Designing a minibinder against a bacterial sigma factor

The target is a bacterial RNA polymerase ECF-type sigma factor.

Target sequence: MITEDSRLLKGMKEEDNASFKAVYDKYAKALFFYAHNIIKDRAVCEDIIQEVFISLWSKRKSNTITSLKPYLFQAVKYQIFNHFRNNKFSKEDLTRLNIIDVSMNVSQKLEYSELDQIIRDYVAKLPKRCRHIFVLSRYQHKSNKEIAEELEISVQAVKNQISKALAFLRSNLQLEDAVFLCLVLLH

Starting binder: SSAEEELEAAKQKLLQAQLRFVNLYNRIREENGGDAPIKDFPEEQRQELQEALQAVIEKAEEEFQAKDD

Predicted starting complex, target first:
């Protein structure tokens, strides 16, 4: 049986731009999310993703790719290491790489292409009132003062909502979900 | 400033707690054969994981609270 990815690889070898766009549409978001969990610089991550897809297209006829998803994630990982070689990076960047690599190895069922959705699903379990503030703080990196100004509430109200979010997660997630909670808090 | 130093220290403590948790989980998983679900881990090892996870949550609270400006 021919998989969707096998068909897309063949189409790219035949210079079908629609097949290349389909690969990009299928994987670019998950690849970006993976890189961004390691390198907290959106522009660097966008450049890495762009380079991976430029290289994929450039080598479309000469490559020996048999499995598209593992290839793409390894290519992104290679570009992350190349970025580290060419630039100074913090101990935090290396620690994030370690946390993600260990978590993916331990889970056996956690795939990088599913990581973004899994995190979104855990965040969606938060009560609506505190979820918005949690997202602004954790994923948009806004200070408590910036959130308070944006939402026209006090800084203490922001802090109280964040405490409620963490209390909810502590009370409602099982140990079996702990790796995912750790990944949610990694941002 | 002192507030910025406190935030940076809180970020480091959270990251170290997360690293400690995942390394502990990986060690315990390997000690249990690599394929066993967490529910099958010995109770003492499950308790270690619970305590490490609680530490992650506590450090997350501290980091969020320090993000005042």
């Amino acid at each position: 049986m021919i998989t969707e990815d096998s068909r897309l690889l063949k189409g790219m070898k035949e210079e079908d731009n629609a097949s290349f766009k389909a690969v990009y549409d299928k994987y670019a978001k998950a690849l970006f999310f993976y890189a961004h969990n390691i390198i907290k610089d959106r522009a660097v991550c966008e450049d890495i993703i762009q380079e991976v897809f430029i290289s994929l297209w450039s080598k479309r006829k000469s490559n020996t790719i048999t499995s598209l998803k593992p290839y793409l994630f390894q290519a992104v990982k290679y570009q992350i290491f190349n970025h580290f070689r060419n630039n100074k990076f913090s101990k935090e960047d290396l620690t994030r790489l370690n946390i993600i690599d260990v978590s993916m190895n331990v889970s056996q069922k956690l795939e990088y292409s599913e990581l973004d959705q899994i995190i979104r699903d855990y965040v969606a379990k938060l009560p609506k009132r505190c979820r918005h503030i949690f997202v602004l703080s954790r994923y948009q990196h806004k200070s408590n003062k910036e959130i308070a100004e944006e939402l026209e509430i006090s800084v203490q109200a922001v802090k109280n909502q964040i405490s409620k979010a963490l209390a909810f997660l502590r009370s409602n997630l099982q140990l079996e979900d702990a790796v995912f909670l750790c990944l949610v808090l990694l941002h | 400033s002192s507030a910025e130093e406190e935030l940076e220290a809180a970020k480091q403590k959270l990251l170290q707690a997360q690293l400690r948790f995942v390394n502990l989980y990986n060690r315990i998983r390997e000690e249990n054969g690599g394929d066993a679900p967490i529910k099958d881990f010995p109770e003492e090892q499950r308790q270690e994981l619970q305590e490490a996870l609680q530490a992650v949550i506590e450090k997350a609270e501290e980091e969020f609270q320090a993000k005042d400006d």

All structures and outcomes here are computed predictions, untested by experiment.

The first candidate combines L53V and Q65E in the binder's second helix with D69W in its tail, written L53->V, Q65->E and D69->W. L53 rests on target A178, Q65 hydrogen-bonds to target K159 and S163, and D69 grazes target S143 and K145. (Throughout, residues numbered above 69 are the target's and the rest are the binder's.) The candidate comes out behind in the prediction. V53 and W69 gain contacts, but E65 loses the glutamine's hydrogen bonds, which may outweigh them.

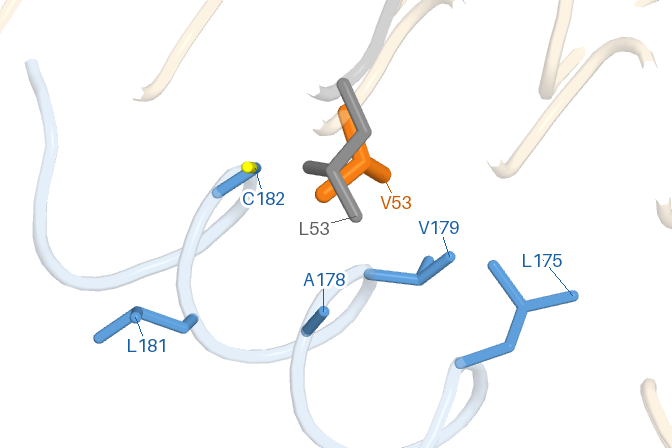
L53->V near target A178, V179 and C182, with the old side chain gray, the new one orange and target residues blue. Dashes in these pictures mark polar contacts in a single prediction; the text goes by what most predictions agree on, which may be fewer bonds.

Next come I38->V in the connecting loop, and Q54->N and Q65->W in helix 2. I38 lies against L175 and E176, Q54 against R170, and Q65 against K159 and S163. This candidate comes out ahead and becomes the working design. V38 keeps the same partners and N54 hydrogen-bonds to R170. W65 packs against K159, bonds to S163 and adds a backbone bond to N144. The new bonds may help, though no substitution can be credited alone.

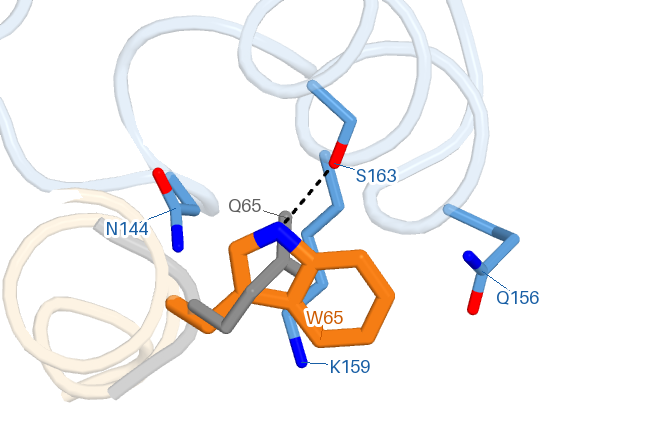
Q65->W among target N144, Q156, K159 and S163.

Y25->M replaces a helix 1 tyrosine that touches V106 and V179 and bonds to the E176 backbone. The prediction is about level, so tyrosine stays. Methionine keeps only V106, suggesting that the other contacts add little.

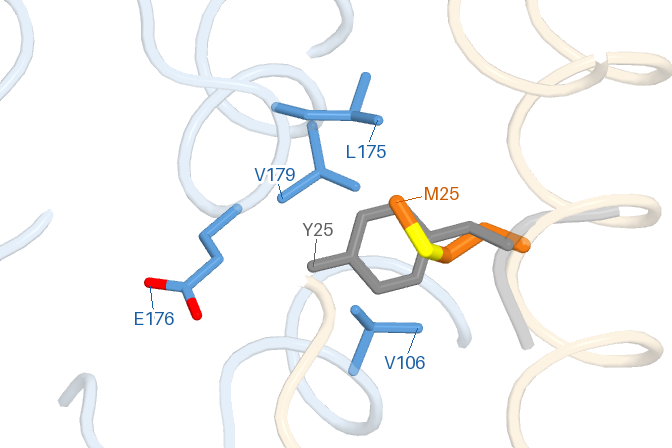
Y25->M near target V106, E176 and V179.

F64->A removes a helix 2 ring lying among F134, S137, R138, I162 and L166. The candidate comes out ahead, and the substitution is kept. Alanine retains I162 and the backbone bond to N144. Lost contacts do not explain a gain, but the ring may have crowded this site.

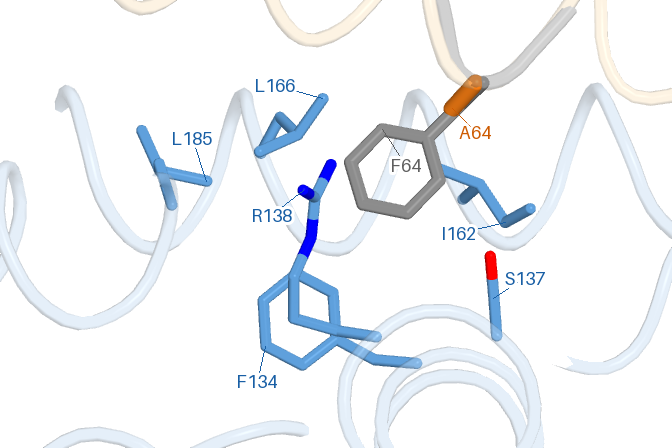
F64->A beside target F134, R138, I162 and L166.

Q18->A, I57->F and D68->P span both helices and the tail. Q18 touches I99 and C182, and I57 touches L166, R170 and L181. D68 bonds to N144 and K145 and forms a salt bridge with K159. The result is far behind, with no reliable placement of the binder. A bulky ring at 57 or a proline constraining the tail could be responsible.

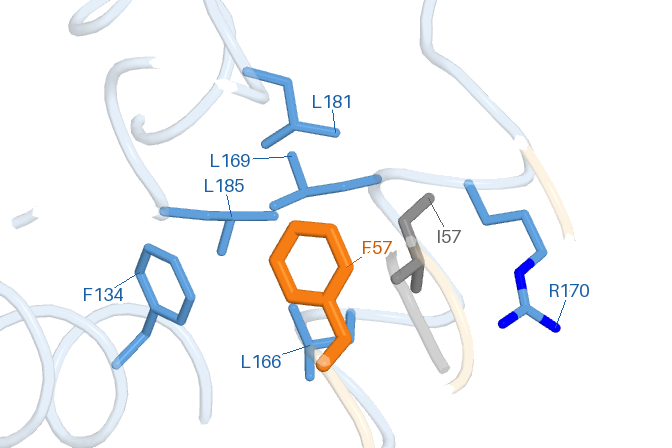
I57->F, overlaid on the earlier design's pose, near target L166, R170 and L181.

W65->P changes the residue near the end of helix 2 that bonds to N144, K159 and S163. It falls far behind. Proline makes no lasting contact, and neighbouring E61 and A64 lose hydrogen bonds too. Lacking a backbone NH, it probably distorts the helix.

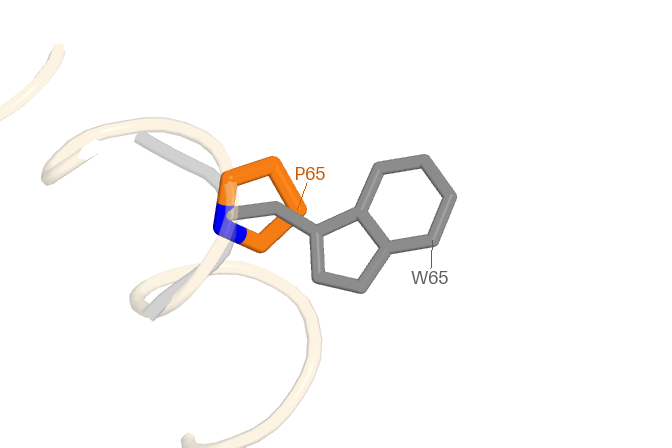
W65->P, with the old binder overlaid on the new pose.

Another candidate carries N23->S, L49->F and K67->E. In the helices, N23 grazes V102 and L49 rests on L175, while in the tail K67 bonds to S137 and N144. The prediction puts it far behind. S23 has no stable partner and F49 keeps L175. E67 trades S137 for S143, while W65 and D68 lose their bonds to N144, so a rearranged tail is a plausible cause.

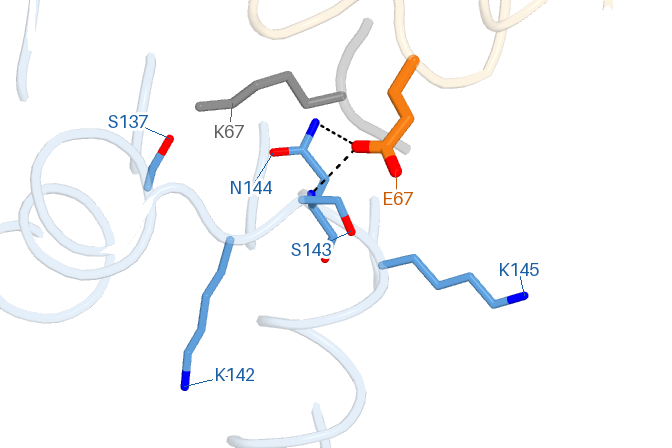
K67->E beside target S137, S143 and N144.

E8->H, Q12->H and L15->H run along helix 1 opposite target E92, which lies near the like-charged E8, brushes Q12 and packs against L15. This candidate ends up far behind. H8 has no lasting contact, H12 still brushes E92, and H15 adds T95 and R96. Histidine may replace a hydrophobic leucine poorly, although distant bonds from W65 and K67 to N144 also disappear.

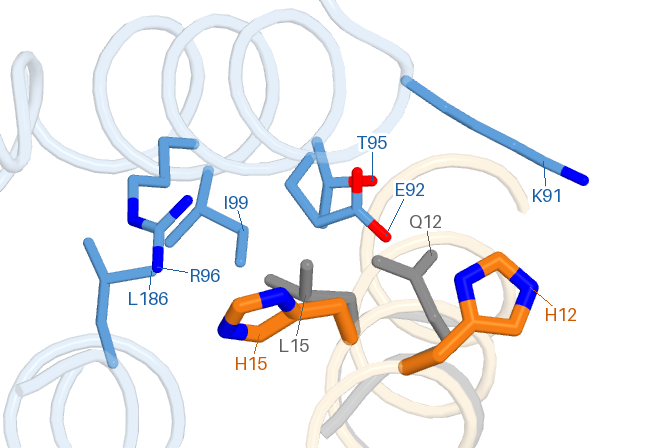
L15->H and Q12->H near target E92, T95 and R96.

I57->T, E61->L and D68->F follow. In helix 2, I57 touches L166, R170 and L181, and E61 bonds to S163 and rests on L166. D68 holds N144, K145 and K159. The candidate comes out far behind, and its position on the target is uncertain. Removing both carboxylates may leave polar target groups without partners.

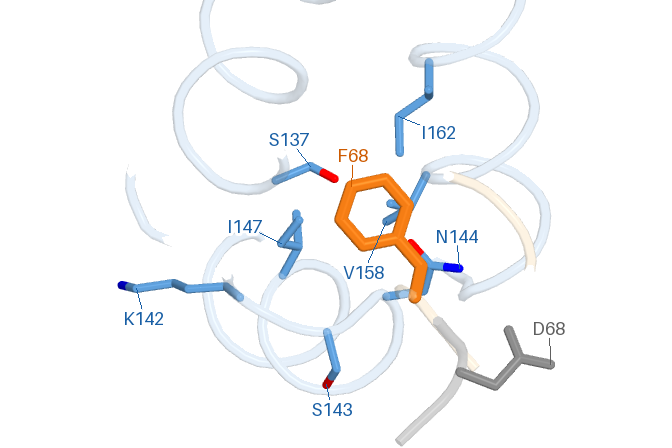
D68->F, overlaid on the earlier design's pose, near target S143, N144 and I162.

The next set is Q18->V, A36->K and Q50->E. Q18 touches I99 and bonds to the C182 backbone, loop residue A36 has no regular partner, and Q50 in helix 2 skims L175. The set comes out ahead, and all three substitutions join the working design. V18 lies among I99, C182 and L186, and L14 and L15 now reach L186 too. E50 forms a salt bridge and a backbone bond with R170, while K36 stays free. Both hydrophobic packing and charge pairing plausibly contribute.

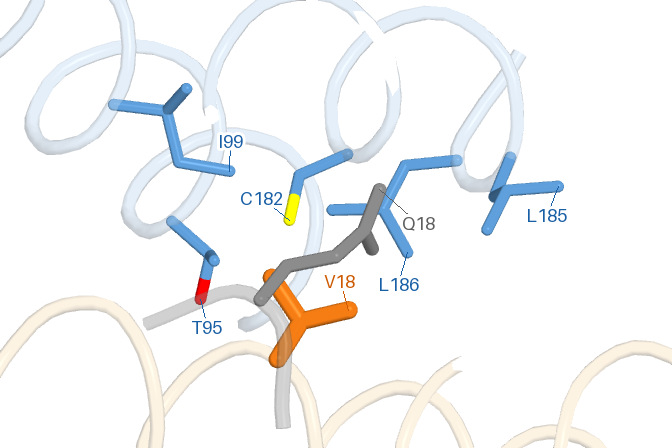
Q18->V among target I99, C182 and L186.

L14->I, R29->K and E50->D each preserve the class of side chain. In helix 1, L14 touches L186 and R29 grazes N105, while E50 holds R170 and L175. The prediction places this candidate behind. I14 moves to L185 and K29 toward N86, N87 and K88. D50 keeps the salt bridge but loses the backbone bond and L175. Its shorter reach, or the altered contacts along helix 1, may be the cost.

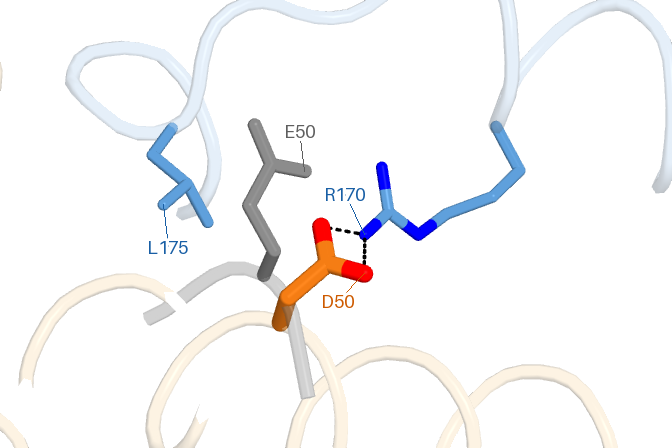
E50->D beside target R170 and L175.

V38->H, E61->W and W65->D alter the loop contact with L175 and E176 and both residues that bond to S163. The outcome is far behind, with no dependable binding arrangement. Disruption around S163 is one possible cause, but the three effects cannot be separated.

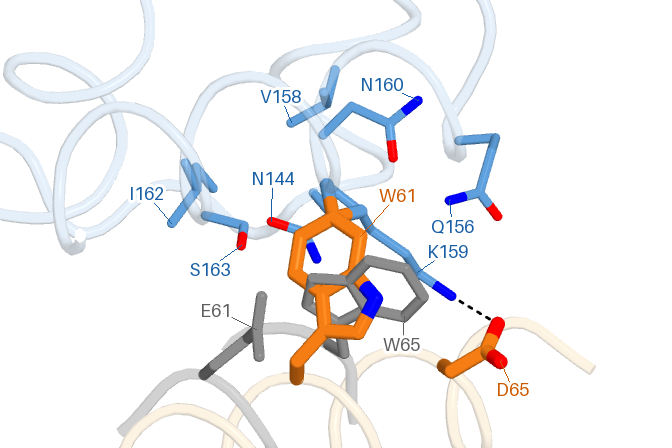
E61->W and W65->D near target N144, K159 and S163.

L53->Q, I57->V and A60->S follow one face of helix 2. L53 touches R170, L173 and A178, I57 touches R170, and A60 touches L166 and L185. This candidate comes out behind. Q53 loses L173, V57 keeps R170, and S60 adds a bond to R138, but E50 loses its hold on R170. A more polar face probably suits this largely hydrophobic surface less well.

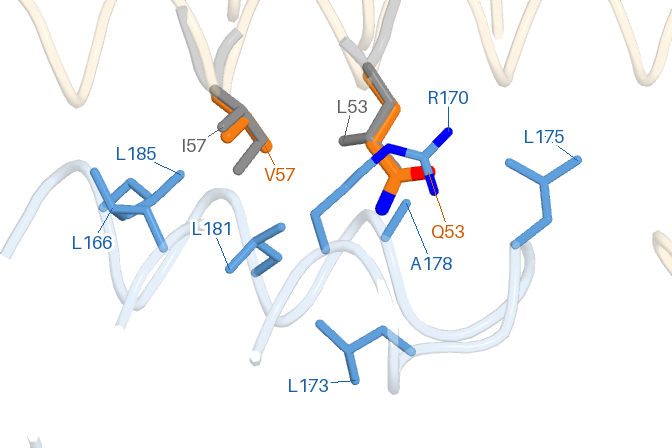
L53->Q and I57->V near target R170, L173 and A178.

V38->I restores the original loop residue where valine meets L175 and E176. The two come out about even, and valine stays. Isoleucine has the same partners, suggesting that the earlier gain came from N54, W65 or both.

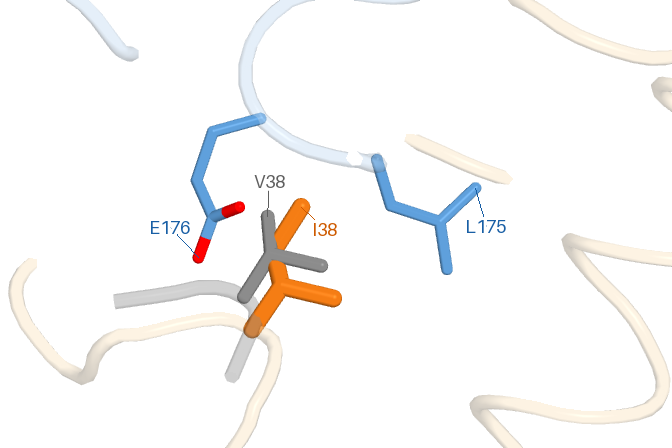
V38->I beside target L175 and E176.

R46->D reverses the charge of a helix 2 residue that only brushes L175. It lands far behind, and the binder cannot be placed with confidence. That faint contact does not explain the loss. R46 pairs with E176 in the starting design, however, so aspartate may be repelled there.

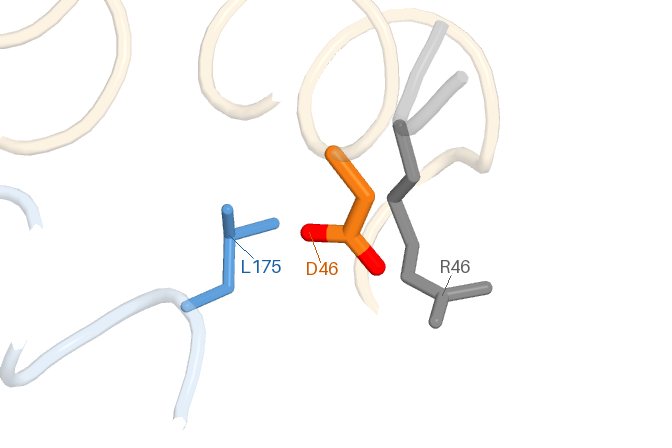
R46->D near target L175.

V18->D, V38->I and A64->T come together. V18 sits among I99, C182 and L186, V38 meets L175 and E176, and A64 touches I162 and N144. The candidate falls behind. I38 and T64 keep those partners, but D18, L14 and L15 all lose L186. A charge in this hydrophobic patch is the likeliest reason.

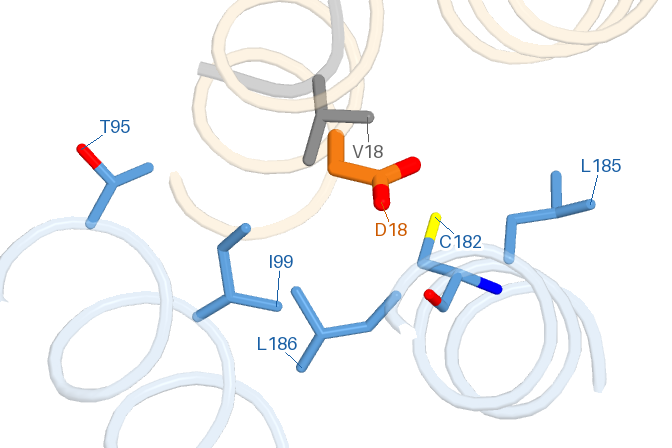
V18->D among target I99, C182 and L186.

L15->K, Y25->H and E61->Y replace a leucine on E92, T95 and L186, a tyrosine on V106, and a glutamate bonded to S163. In the prediction they come out behind. K15 merely grazes L186, H25 moves to F89, and Y61 rests on S163 and L166 without the hydrogen bond. Lost packing and lost bonding may both matter.

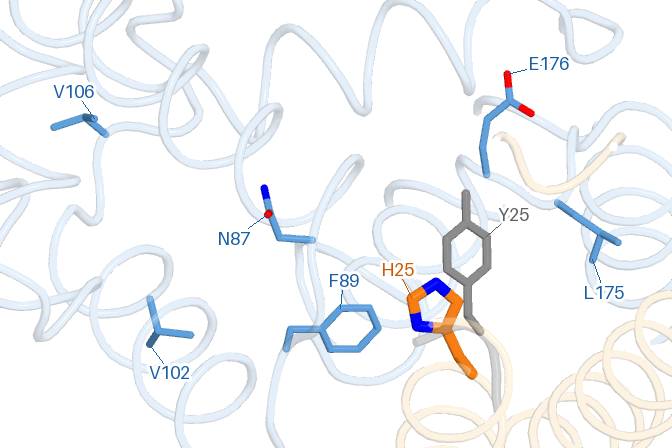
Y25->H near target F89, V102 and V106.

E50->A, E61->K and D68->R replace acids paired with R170, S163 and K159, respectively. This candidate comes out behind. A50 keeps only its backbone bond, K61 packs without bonding, and R68 just skims S143, N144 and K145. Losing the salt bridges and adding positive charge near basic target residues probably accounts for it.

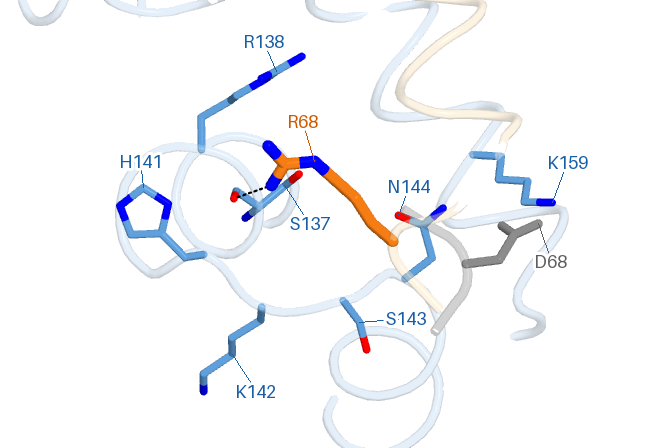
D68->R near target S143, N144 and K159.

The best design overall comes out far ahead of the start, with a confidently predicted interface. It carries Q18->V, A36->K, I38->V, Q50->E, Q54->N, F64->A and Q65->W.

Final binder: SSAEEELEAAKQKLLQAVLRFVNLYNRIREENGGDKPVKDFPEEQRQELEEALNAVIEKAEEEAWAKDD

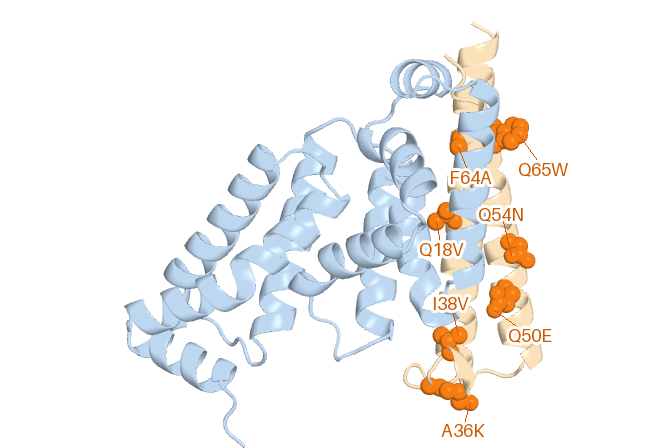
The final complex, with the target pale blue, the binder pale orange and side chains that differ from the start as orange spheres.

The predictions favor hydrophobic side chains at binder positions 14, 15 and 18 around target L186, and at 53, 57 and 60 along helix 2. They favor E50 and N54 facing target R170, E61 and W65 bonded to S163, and a tail in which K67 and D68 hold the region around N144, with D68 also pairing with K159. Much of this rests on grouped substitutions. Single substitutions show that alanine is preferred to phenylalanine at 64, that 38 accepts valine or isoleucine, and that 25 accepts tyrosine or methionine. The predictions most clearly disfavor proline at 65 and aspartate at 46, and less directly disfavor charges at 15 or 18 and loss of the acids at 50, 61 and 68.